# Side-chain preferences of a minibinder against Urechis hemoglobin F-I

The target is hemoglobin F-I from Urechis: MGLTTAQIKAIQDHWFLNIKGCLQAAADSIFFKYLTAYPGDLAFFHKFSSVPLYGLRSNPAYKAQTLTVINYLDKVVDALGGNAGALMKAKVPSHDAMGITPKHFGQLLKLVGGVFQEEFSADPTTVAAWGDAAGVLVAAMK

The starting design is a 66-residue minibinder: MSLPELRVEAAELRKLLREMIATGRASDQEIDFYKDKLRETDAQIDALSAAEAAARGEDEDDWTPQ

Backbone model:
């Protein structure tokens, strides 16, 4: 079970035109939606775990963290159809040591399509492709 | 070119490409030409950004929470 060539193209074309120039903003929005949906997971982020949700997007530690995540996701998107699964799997040991599991990654990745639809001009094909990509990428981590 | 200048150029190329695609008036070859220019600019940005982070002893894509 993998992504089709059309799904990969949809994700990569949208990323190239709409996300690659706005990585900080995209990362901040994805994480804000994630932490709004799963506020208990804020505890994983010691540098900003006591910042209220309404203060996160202006917090420098938050912005630094989200940027590092999307910088890695940028490599993963580039590797779709290739070694994207291996790139995701490589992050398992360090996160497992903190109690962060593939389920947490899946909860984050399942929100990406909706954020891109709402804020970054993703069409329905791209949104559906991200839904499938979330499953494929998390499966590689297990 | 400096990293700020490259970022401005990339933003202008993206704006142009989005307009060309939305209006439908540009040829496939013209769109491909500007996509290639944008890819080159993004590659320069990525390389220079990574070099600056390395000079600071940082890893731009360390996903692990701190």
């Amino acid at each position: 079970m993998g992504l089709t060539t059309a799904q990969i193209k949809a994700i990569q074309d949208h990323w190239f035109l709409n996300i690659k120039g706005c990585l900080q903003a995209a990362a901040d929005s994805i994480f804000f939606k994630y932490l709004t949906a799963y506020p208990g997971d804020l505890a994983f982020f010691h540098k900003f775990s006591s910042v209220p949700l309404y203060g996160l997007r202006s917090n420098p530690a938050y912005k630094a963290q989200t940027l590092t995540v999307i910088n890695y996701l940028d490599k993963v998107v580039d590797a779709l159809g290739g070694n994207a699964g291996a790139l995701m799997k490589a992050k398992v040991p360090s996160h497992d040591a903190m109690g962060i599991t593939p389920k947490h990654f899946g909860q984050l990745l399942k929100l990406v399509g909706g954020v891109f639809q709402e804020e970054f001009s993703a069409d329905p094909t791209t949104v559906a492709a991200w839904g499938d990509a979330a499953g494929v990428l998390v499966a590689a981590m297990k | 070119m400096s990293l700020p200048e490259l970022r401005v150029e990339a933003a202008e190329l993206r704006k142009l490409l989005r307009e060309m695609i939305a209006t439908g008036r540009a040829s496939d070859q013209e769109i491909d030409f500007y996509k290639d220019k944008l890819r080159e600019t993004d590659a320069q940005i990525d390389a220079l950004s990574a070099a600056e982070a390395a000079a600071r002893g940082e890893d731009e894509d360390d996903w692990t929470p701190q």

All structures and binding effects described here are computed, and none is measured.

## The helices and the C-terminal loop

With binder isoleucine 21 changed to leucine, aspartate 42 to tyrosine and aspartate 61 to tryptophan, the first candidate is predicted to bind far more loosely. It has no reliable pose. In the starting design, Ile21 only grazes target Leu17, Asp42 rests against target Lys20, and Asp61 forms a salt bridge with target Lys75. Replacing acids beside lysines with bulky aromatics plausibly costs charge complementarity. The starting design remains the template, the best design so far.

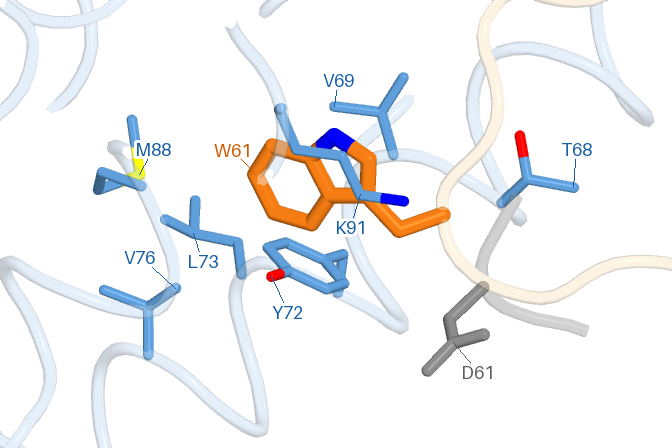
Aspartate 61 to tryptophan, overlaid on the earlier pose near target Tyr72 and Lys91, with the old side chain gray, the new one orange and target residues blue. Each close-up shows one of several predicted models, with close polar atoms joined by dashes; the description keeps to bonds found in a majority of the models.

As a result of alanine 50 to arginine and glutamate 60 to phenylalanine, predicted affinity increases. Loop position 60 keeps its backbone hydrogen bond to target Asn71 and now lays a ring against that residue, while Arg50, on the second helix, just reaches target Lys75. Binder Asp62 gains a salt bridge with target Lys91, and binder Asp46 loses one with target Lys20. The added packing may explain the gain, and this candidate becomes the template.

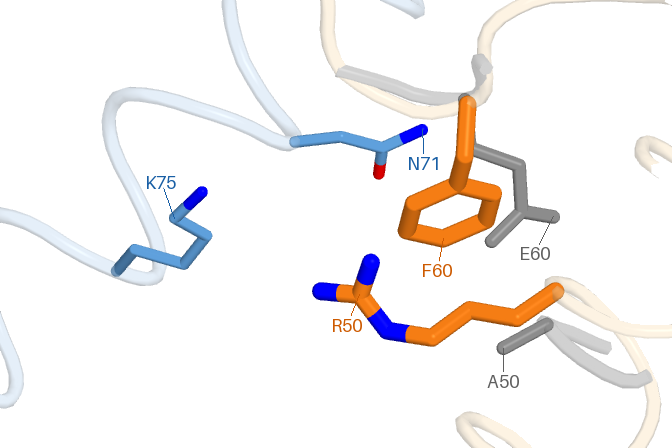
Glutamate 60 to phenylalanine and alanine 50 to arginine, with target Asn71 and Lys75.

The candidate combining arginine 14 to methionine and threonine 64 to leucine is a far weaker binder when modelled. Its placement is uncertain. Arg14, on the first helix, normally hydrogen-bonds to the backbone of target Phe16 and lies against Lys20 and Gly21, while the loop's Thr64 hydrogen-bonds to target Ser94. Neither new side chain can supply those bonds, and the template stays.

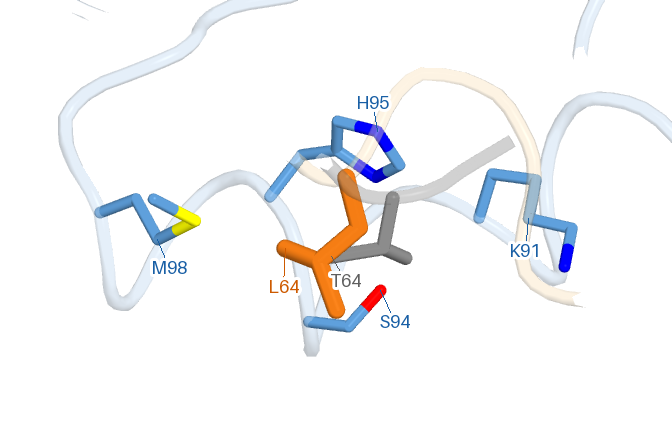
Threonine 64 to leucine, near target Ser94, His95 and Met98.

In the predictions, leucine 38 to valine with phenylalanine 60 to glutamate appears to compromise binding. Val38, on the second helix, still touches target Phe16, but Glu60 retains only the backbone bond to target Asn71. Although the smaller valine may contribute, the result fits a benefit from the ring, so Phe60 is kept.

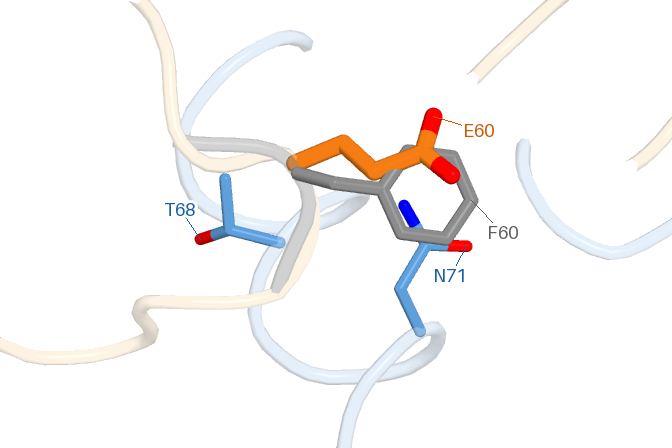
Phenylalanine 60 to glutamate, with target Thr68 and Asn71.

Once lysine 35 to threonine and phenylalanine 60 to tryptophan are introduced, the binder is expected to hold the target more loosely. Position 35 still meets target Phe16, Trp60 reproduces the contacts with target Asn71, and binder Asp46 recovers its salt bridge. These contacts do not explain the decline, and the template is unchanged.

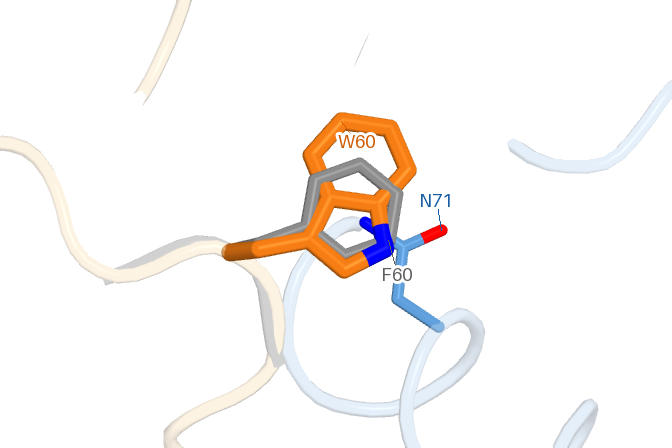
Phenylalanine 60 to tryptophan, beside target Asn71.

Following alanine 22 to arginine, glutamate 58 to phenylalanine and proline 65 to arginine, computed affinity falls steeply. No dependable complex emerges, and the candidate is dropped. Of the original residues, only Pro65 steadily contacts the target, nestling among Phe45, His95, Met98 and Ile100. A long, charged arginine probably suits this largely nonpolar pocket poorly.

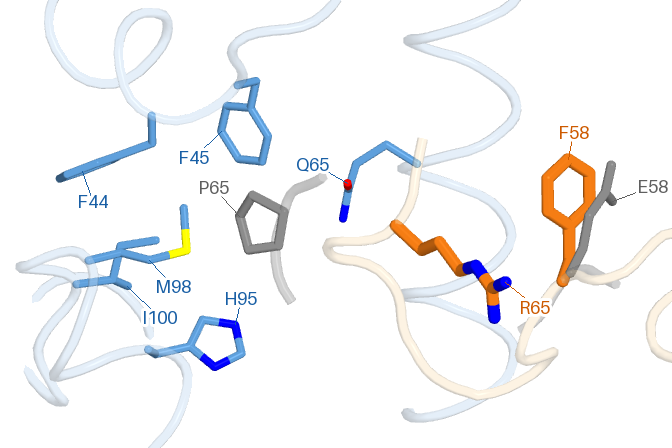
Proline 65 to arginine and glutamate 58 to phenylalanine, overlaid on the earlier pose with target Phe45, His95, Met98 and Ile100.

## The first helix and the target's Phe16 region

The candidate carrying arginine 14 to tryptophan, arginine 18 to glutamine and arginine 50 to valine is, as modelled, a much weaker binder. It docks unconvincingly and is set aside. The template's Arg14 and Arg18 hydrogen-bond to the backbone of target Phe16 and Leu17 respectively, whereas Arg50 is peripheral. Arginine's long reach to backbone carbonyls may be hard to replace.

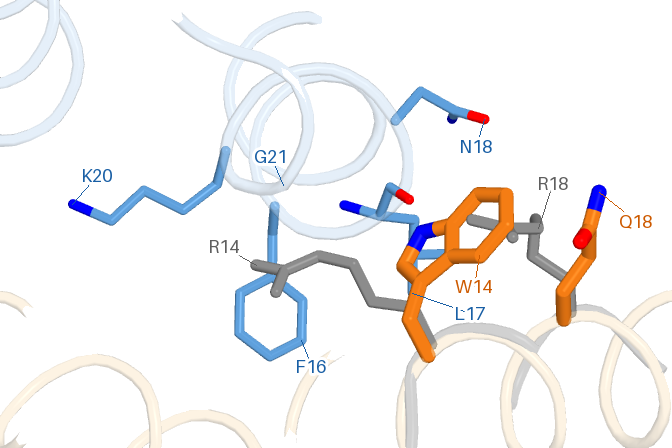
Arginine 14 to tryptophan and arginine 18 to glutamine, overlaid on the earlier pose with target Phe16, Leu17 and Lys20.

Computationally, arginine 14 to aspartate, aspartate 61 to threonine and threonine 64 to aspartate appear to compromise binding severely. The pose is unresolved, and the template stands. Aspartate cannot donate Arg14's bond to the target backbone, threonine cannot form a salt bridge with target Lys75, and Asp64 brings charge to the contact with target Ser94. Any of these could be responsible.

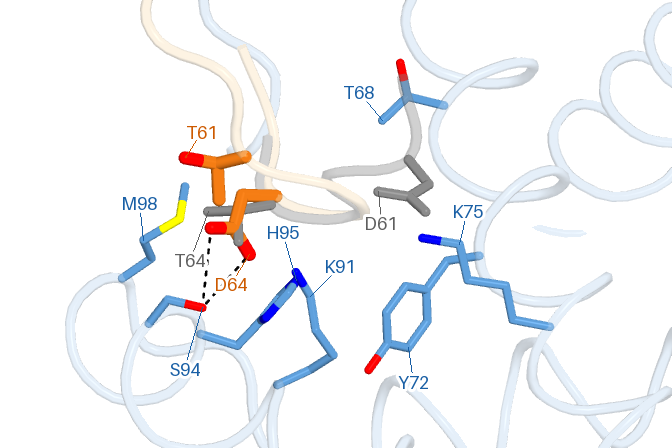
Threonine 64 to aspartate and aspartate 61 to threonine, with target Lys75, Lys91 and Ser94.

With arginine 14 to alanine and leucine 17 to methionine, the binder is predicted to bind far more weakly. Again there is no trustworthy pose, and neither substitution is kept. Binder Leu17 ordinarily touches the target's own Leu17, and methionine preserves its nonpolar character. Alanine removes both the reach and the hydrogen bonding of Arg14, making it the likelier cause.

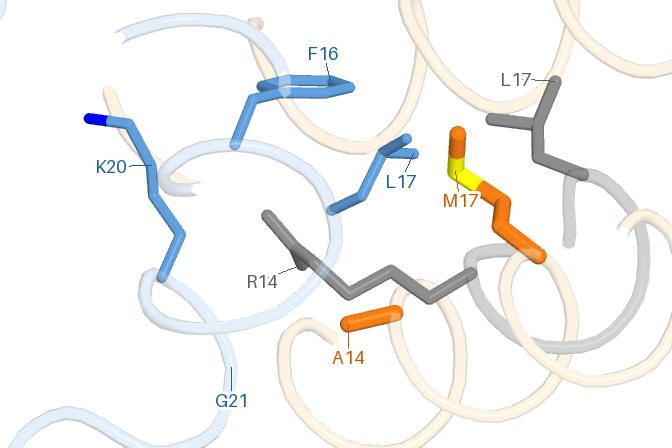
Arginine 14 to alanine and leucine 17 to methionine, with target Phe16, Leu17, Lys20 and Gly21.

## The loop around Trp63

As a result of isoleucine 31 to leucine and threonine 64 to phenylalanine, predicted affinity rises. Position 31 makes no steady target contact in either form. Phe64 gives up the hydrogen bond to target Ser94 but covers Ser94 and Met98, and its backbone bonds to target Gln65. Neighbouring binder Trp63 trades target His95 for Leu108 and shifts a backbone bond from Gln65 to Lys91. Added nonpolar burial may compensate for the lost hydroxyl, and this candidate becomes the template.

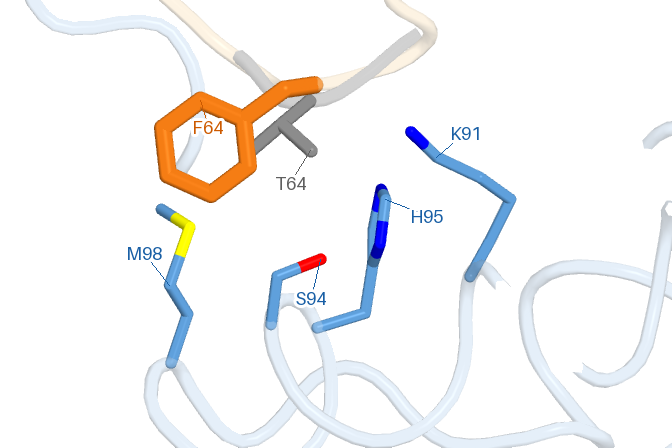
Threonine 64 to phenylalanine, with target Ser94, His95 and Met98.

The candidate with alanine 47 to glutamate, aspartate 62 to leucine and phenylalanine 64 to threonine is seemingly a stronger binder in the modelled complex. Glu47 has no steady target contact. Leu62 forgoes the salt bridge with target Lys91, instead bonding to it through the backbone and resting on target Thr68. Thr64 regains its bond to target Ser94, and binder Trp63 returns to target His95 while its backbone bonds to Gln65 and Thr68. The loop may be better seated as a whole, and all three substitutions enter the template.

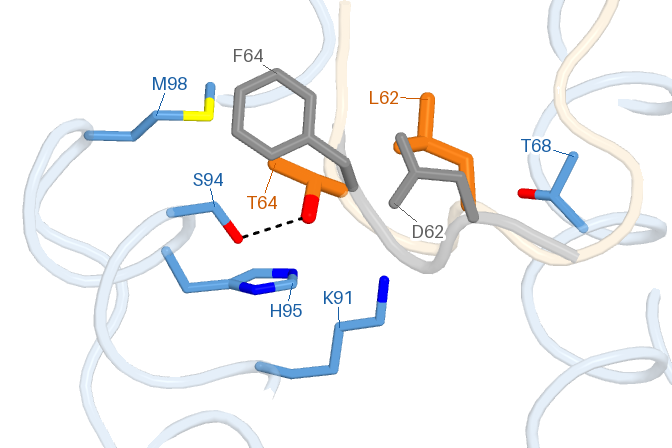
Phenylalanine 64 to threonine and aspartate 62 to leucine, with target Thr68, Lys91 and Ser94.

By prediction, phenylalanine 60 to alanine, tryptophan 63 to aspartate and threonine 64 to aspartate greatly compromise binding. The candidate cannot be placed with confidence and is discarded. The template's Trp63 fills a pocket lined by target Val69, Tyr72, Leu73, Met88, Lys91, His95 and Phe105. A small acid there is probably very costly, on top of losing the Phe60 ring and Thr64 hydroxyl.

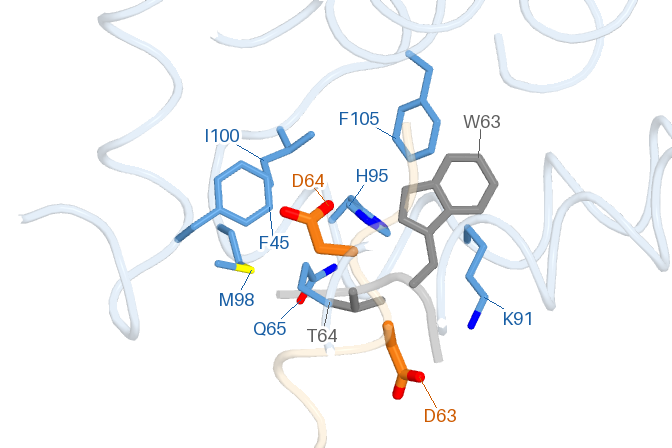
Tryptophan 63 and threonine 64 to aspartate, overlaid on the earlier pose with target Lys91, His95 and Phe105.

Once arginine 39 to leucine and proline 65 to leucine are made, the binder is expected to bind far more loosely. No credible pose remains, so the template is retained. Arg39 had rested on target Phe16, and Pro65 on target Phe45, Met98 and Ile100. Since leucine is also nonpolar, proline's compact shape and backbone rigidity may matter, although position 39 could equally be at fault.

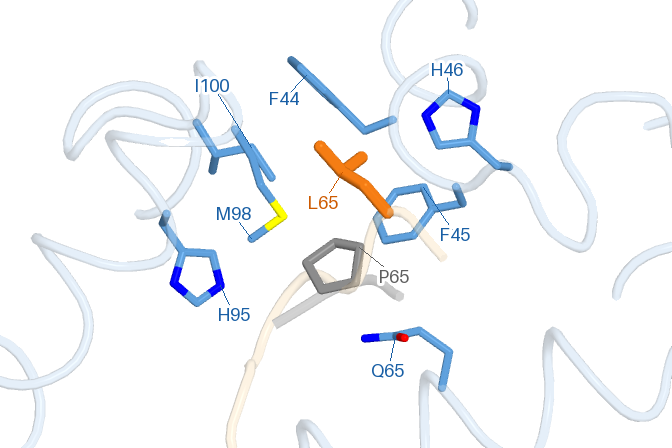
Proline 65 to leucine, with target Phe45, Met98 and Ile100.

## The helical face and the ends of the loop

With arginine 14 to tryptophan and phenylalanine 60 to glutamine, computed affinity decreases sharply. The binding mode is uncertain, and the candidate is rejected. It removes both the arginine that bonds to target Phe16 and the ring that covers target Asn71, so their contributions cannot be separated.

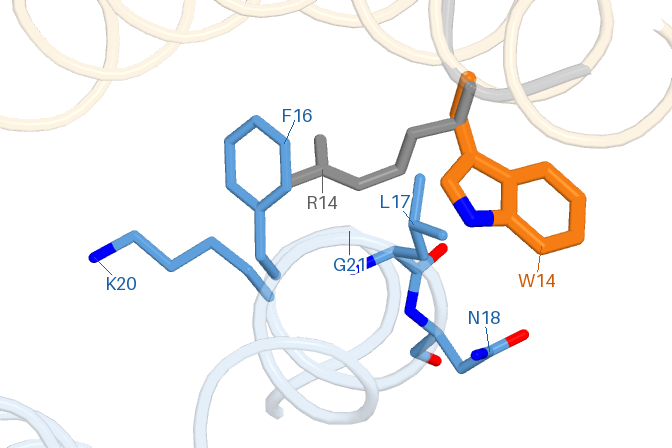
Arginine 14 to tryptophan, overlaid on the earlier pose with target Phe16, Lys20 and Gly21.

The candidate pairing leucine 17 to methionine with glutamine 66 to glycine is seemingly a weaker binder when modelled. Position 17 moves from target Leu17 to Phe16, while position 66 brushes target Lys47 and Gln65 as before. Altered packing or a more flexible terminus may account for the decline, and the template stays. Because a pose survives with Met17, the earlier collapse more probably reflects Ala14.

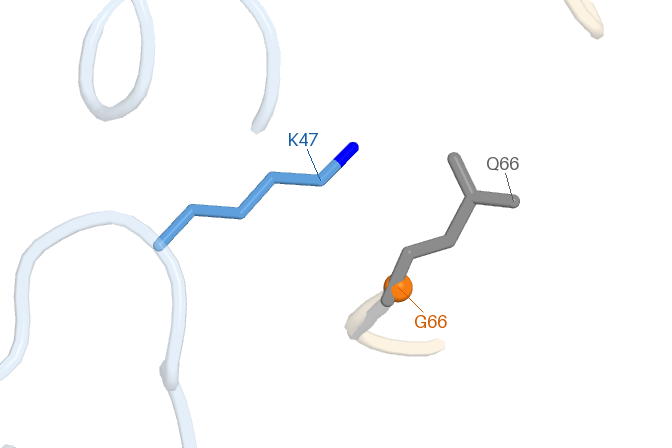
Glutamine 66 to glycine, beside target Lys47.

In the calculations, leucine 38 to asparagine with leucine 62 to tyrosine appears to impair binding greatly. The complex is poorly defined, and both leucines are kept. Polar asparagine is probably an inferior partner for target Phe16, and tyrosine may be too large where Leu62 meets target Thr68.

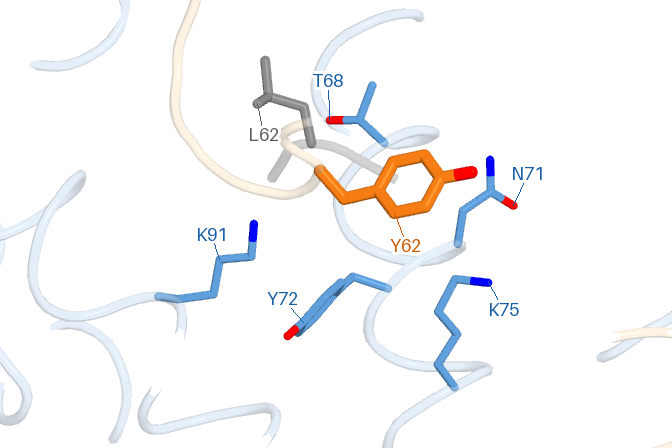
Leucine 62 to tyrosine, with target Thr68, Tyr72 and Lys91.

With arginine 14 to glutamine, arginine 39 to methionine and phenylalanine 60 to tyrosine, the binder is predicted to bind much more loosely. A pose nevertheless persists. Gln14 bonds to the backbone of target Phe16 and Leu17, but lies against Leu17 and Asn18 instead of Lys20 and Gly21. Met39 still touches target Phe16, and Tyr60 adds a hydrogen bond to target Asn71. The contacts do not readily explain so large a loss, and the template stands.

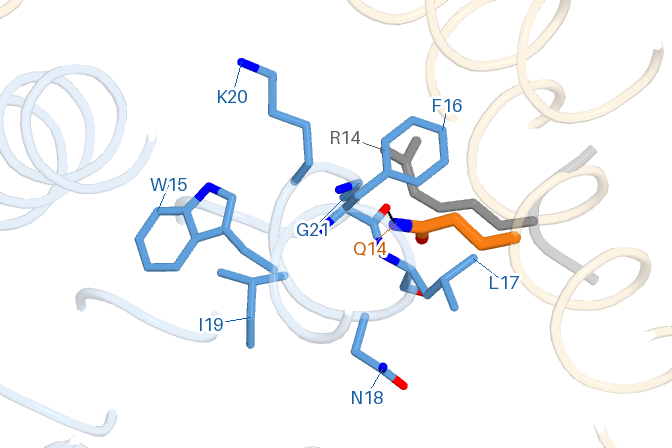
Arginine 14 to glutamine, with target Phe16, Leu17, Asn18 and Lys20.

As a result of leucine 38 to glutamine, arginine 39 to alanine and arginine 50 to methionine, predicted affinity drops heavily. This candidate also lacks a reliable pose and is dropped. Arg50 hardly engages the target, so the likelier cause lies at target Phe16, where one binder partner becomes polar and another is truncated.

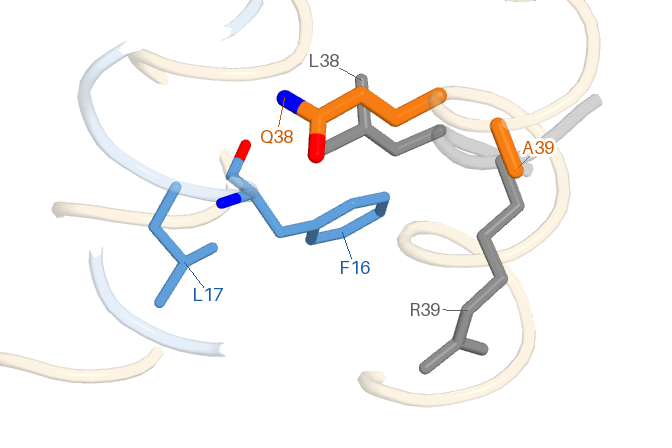
Leucine 38 to glutamine and arginine 39 to alanine, with target Phe16 and Leu17.

## What the target asks of a binder

The best design carries Leu31, Glu47, Arg50, Phe60 and Leu62, and is predicted to bind far better than the starting design, with a confidently modelled interface: MSLPELRVEAAELRKLLREMIATGRASDQELDFYKDKLRETDAQIDELSRAEAAARGEDFDLWTPQ

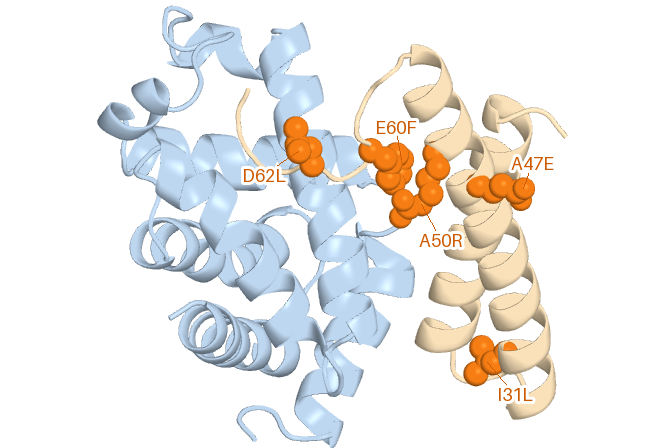
The final complex, with the target pale blue, the binder pale orange and side chains that differ from the start as orange spheres.

Because every candidate combines substitutions, preferences at single positions remain inferences. In the binder's loop, the predictions favor tryptophan at 63 for the large hydrophobic pocket and proline at 65 against target Phe45, Met98 and Ile100. They also favor phenylalanine at 60 against target Asn71, aspartate at 61 beside target Lys75, and leucine at 62 against target Thr68. Position 64 accommodates phenylalanine, although the best design uses threonine to bond with target Ser94.

On the binder's helices, the predictions favor arginines at 14 and 18 to reach the target backbone, leucine at 17, and Lys35, Leu38 and Arg39 around target Phe16, with Asp42 and Asp46 near target Lys20. They argue against replacing Arg14 or Pro65, putting polar residues at 38, or placing acids at 63 and 64. Extra hydrogen bonds or salt bridges do not by themselves ensure stronger predicted binding.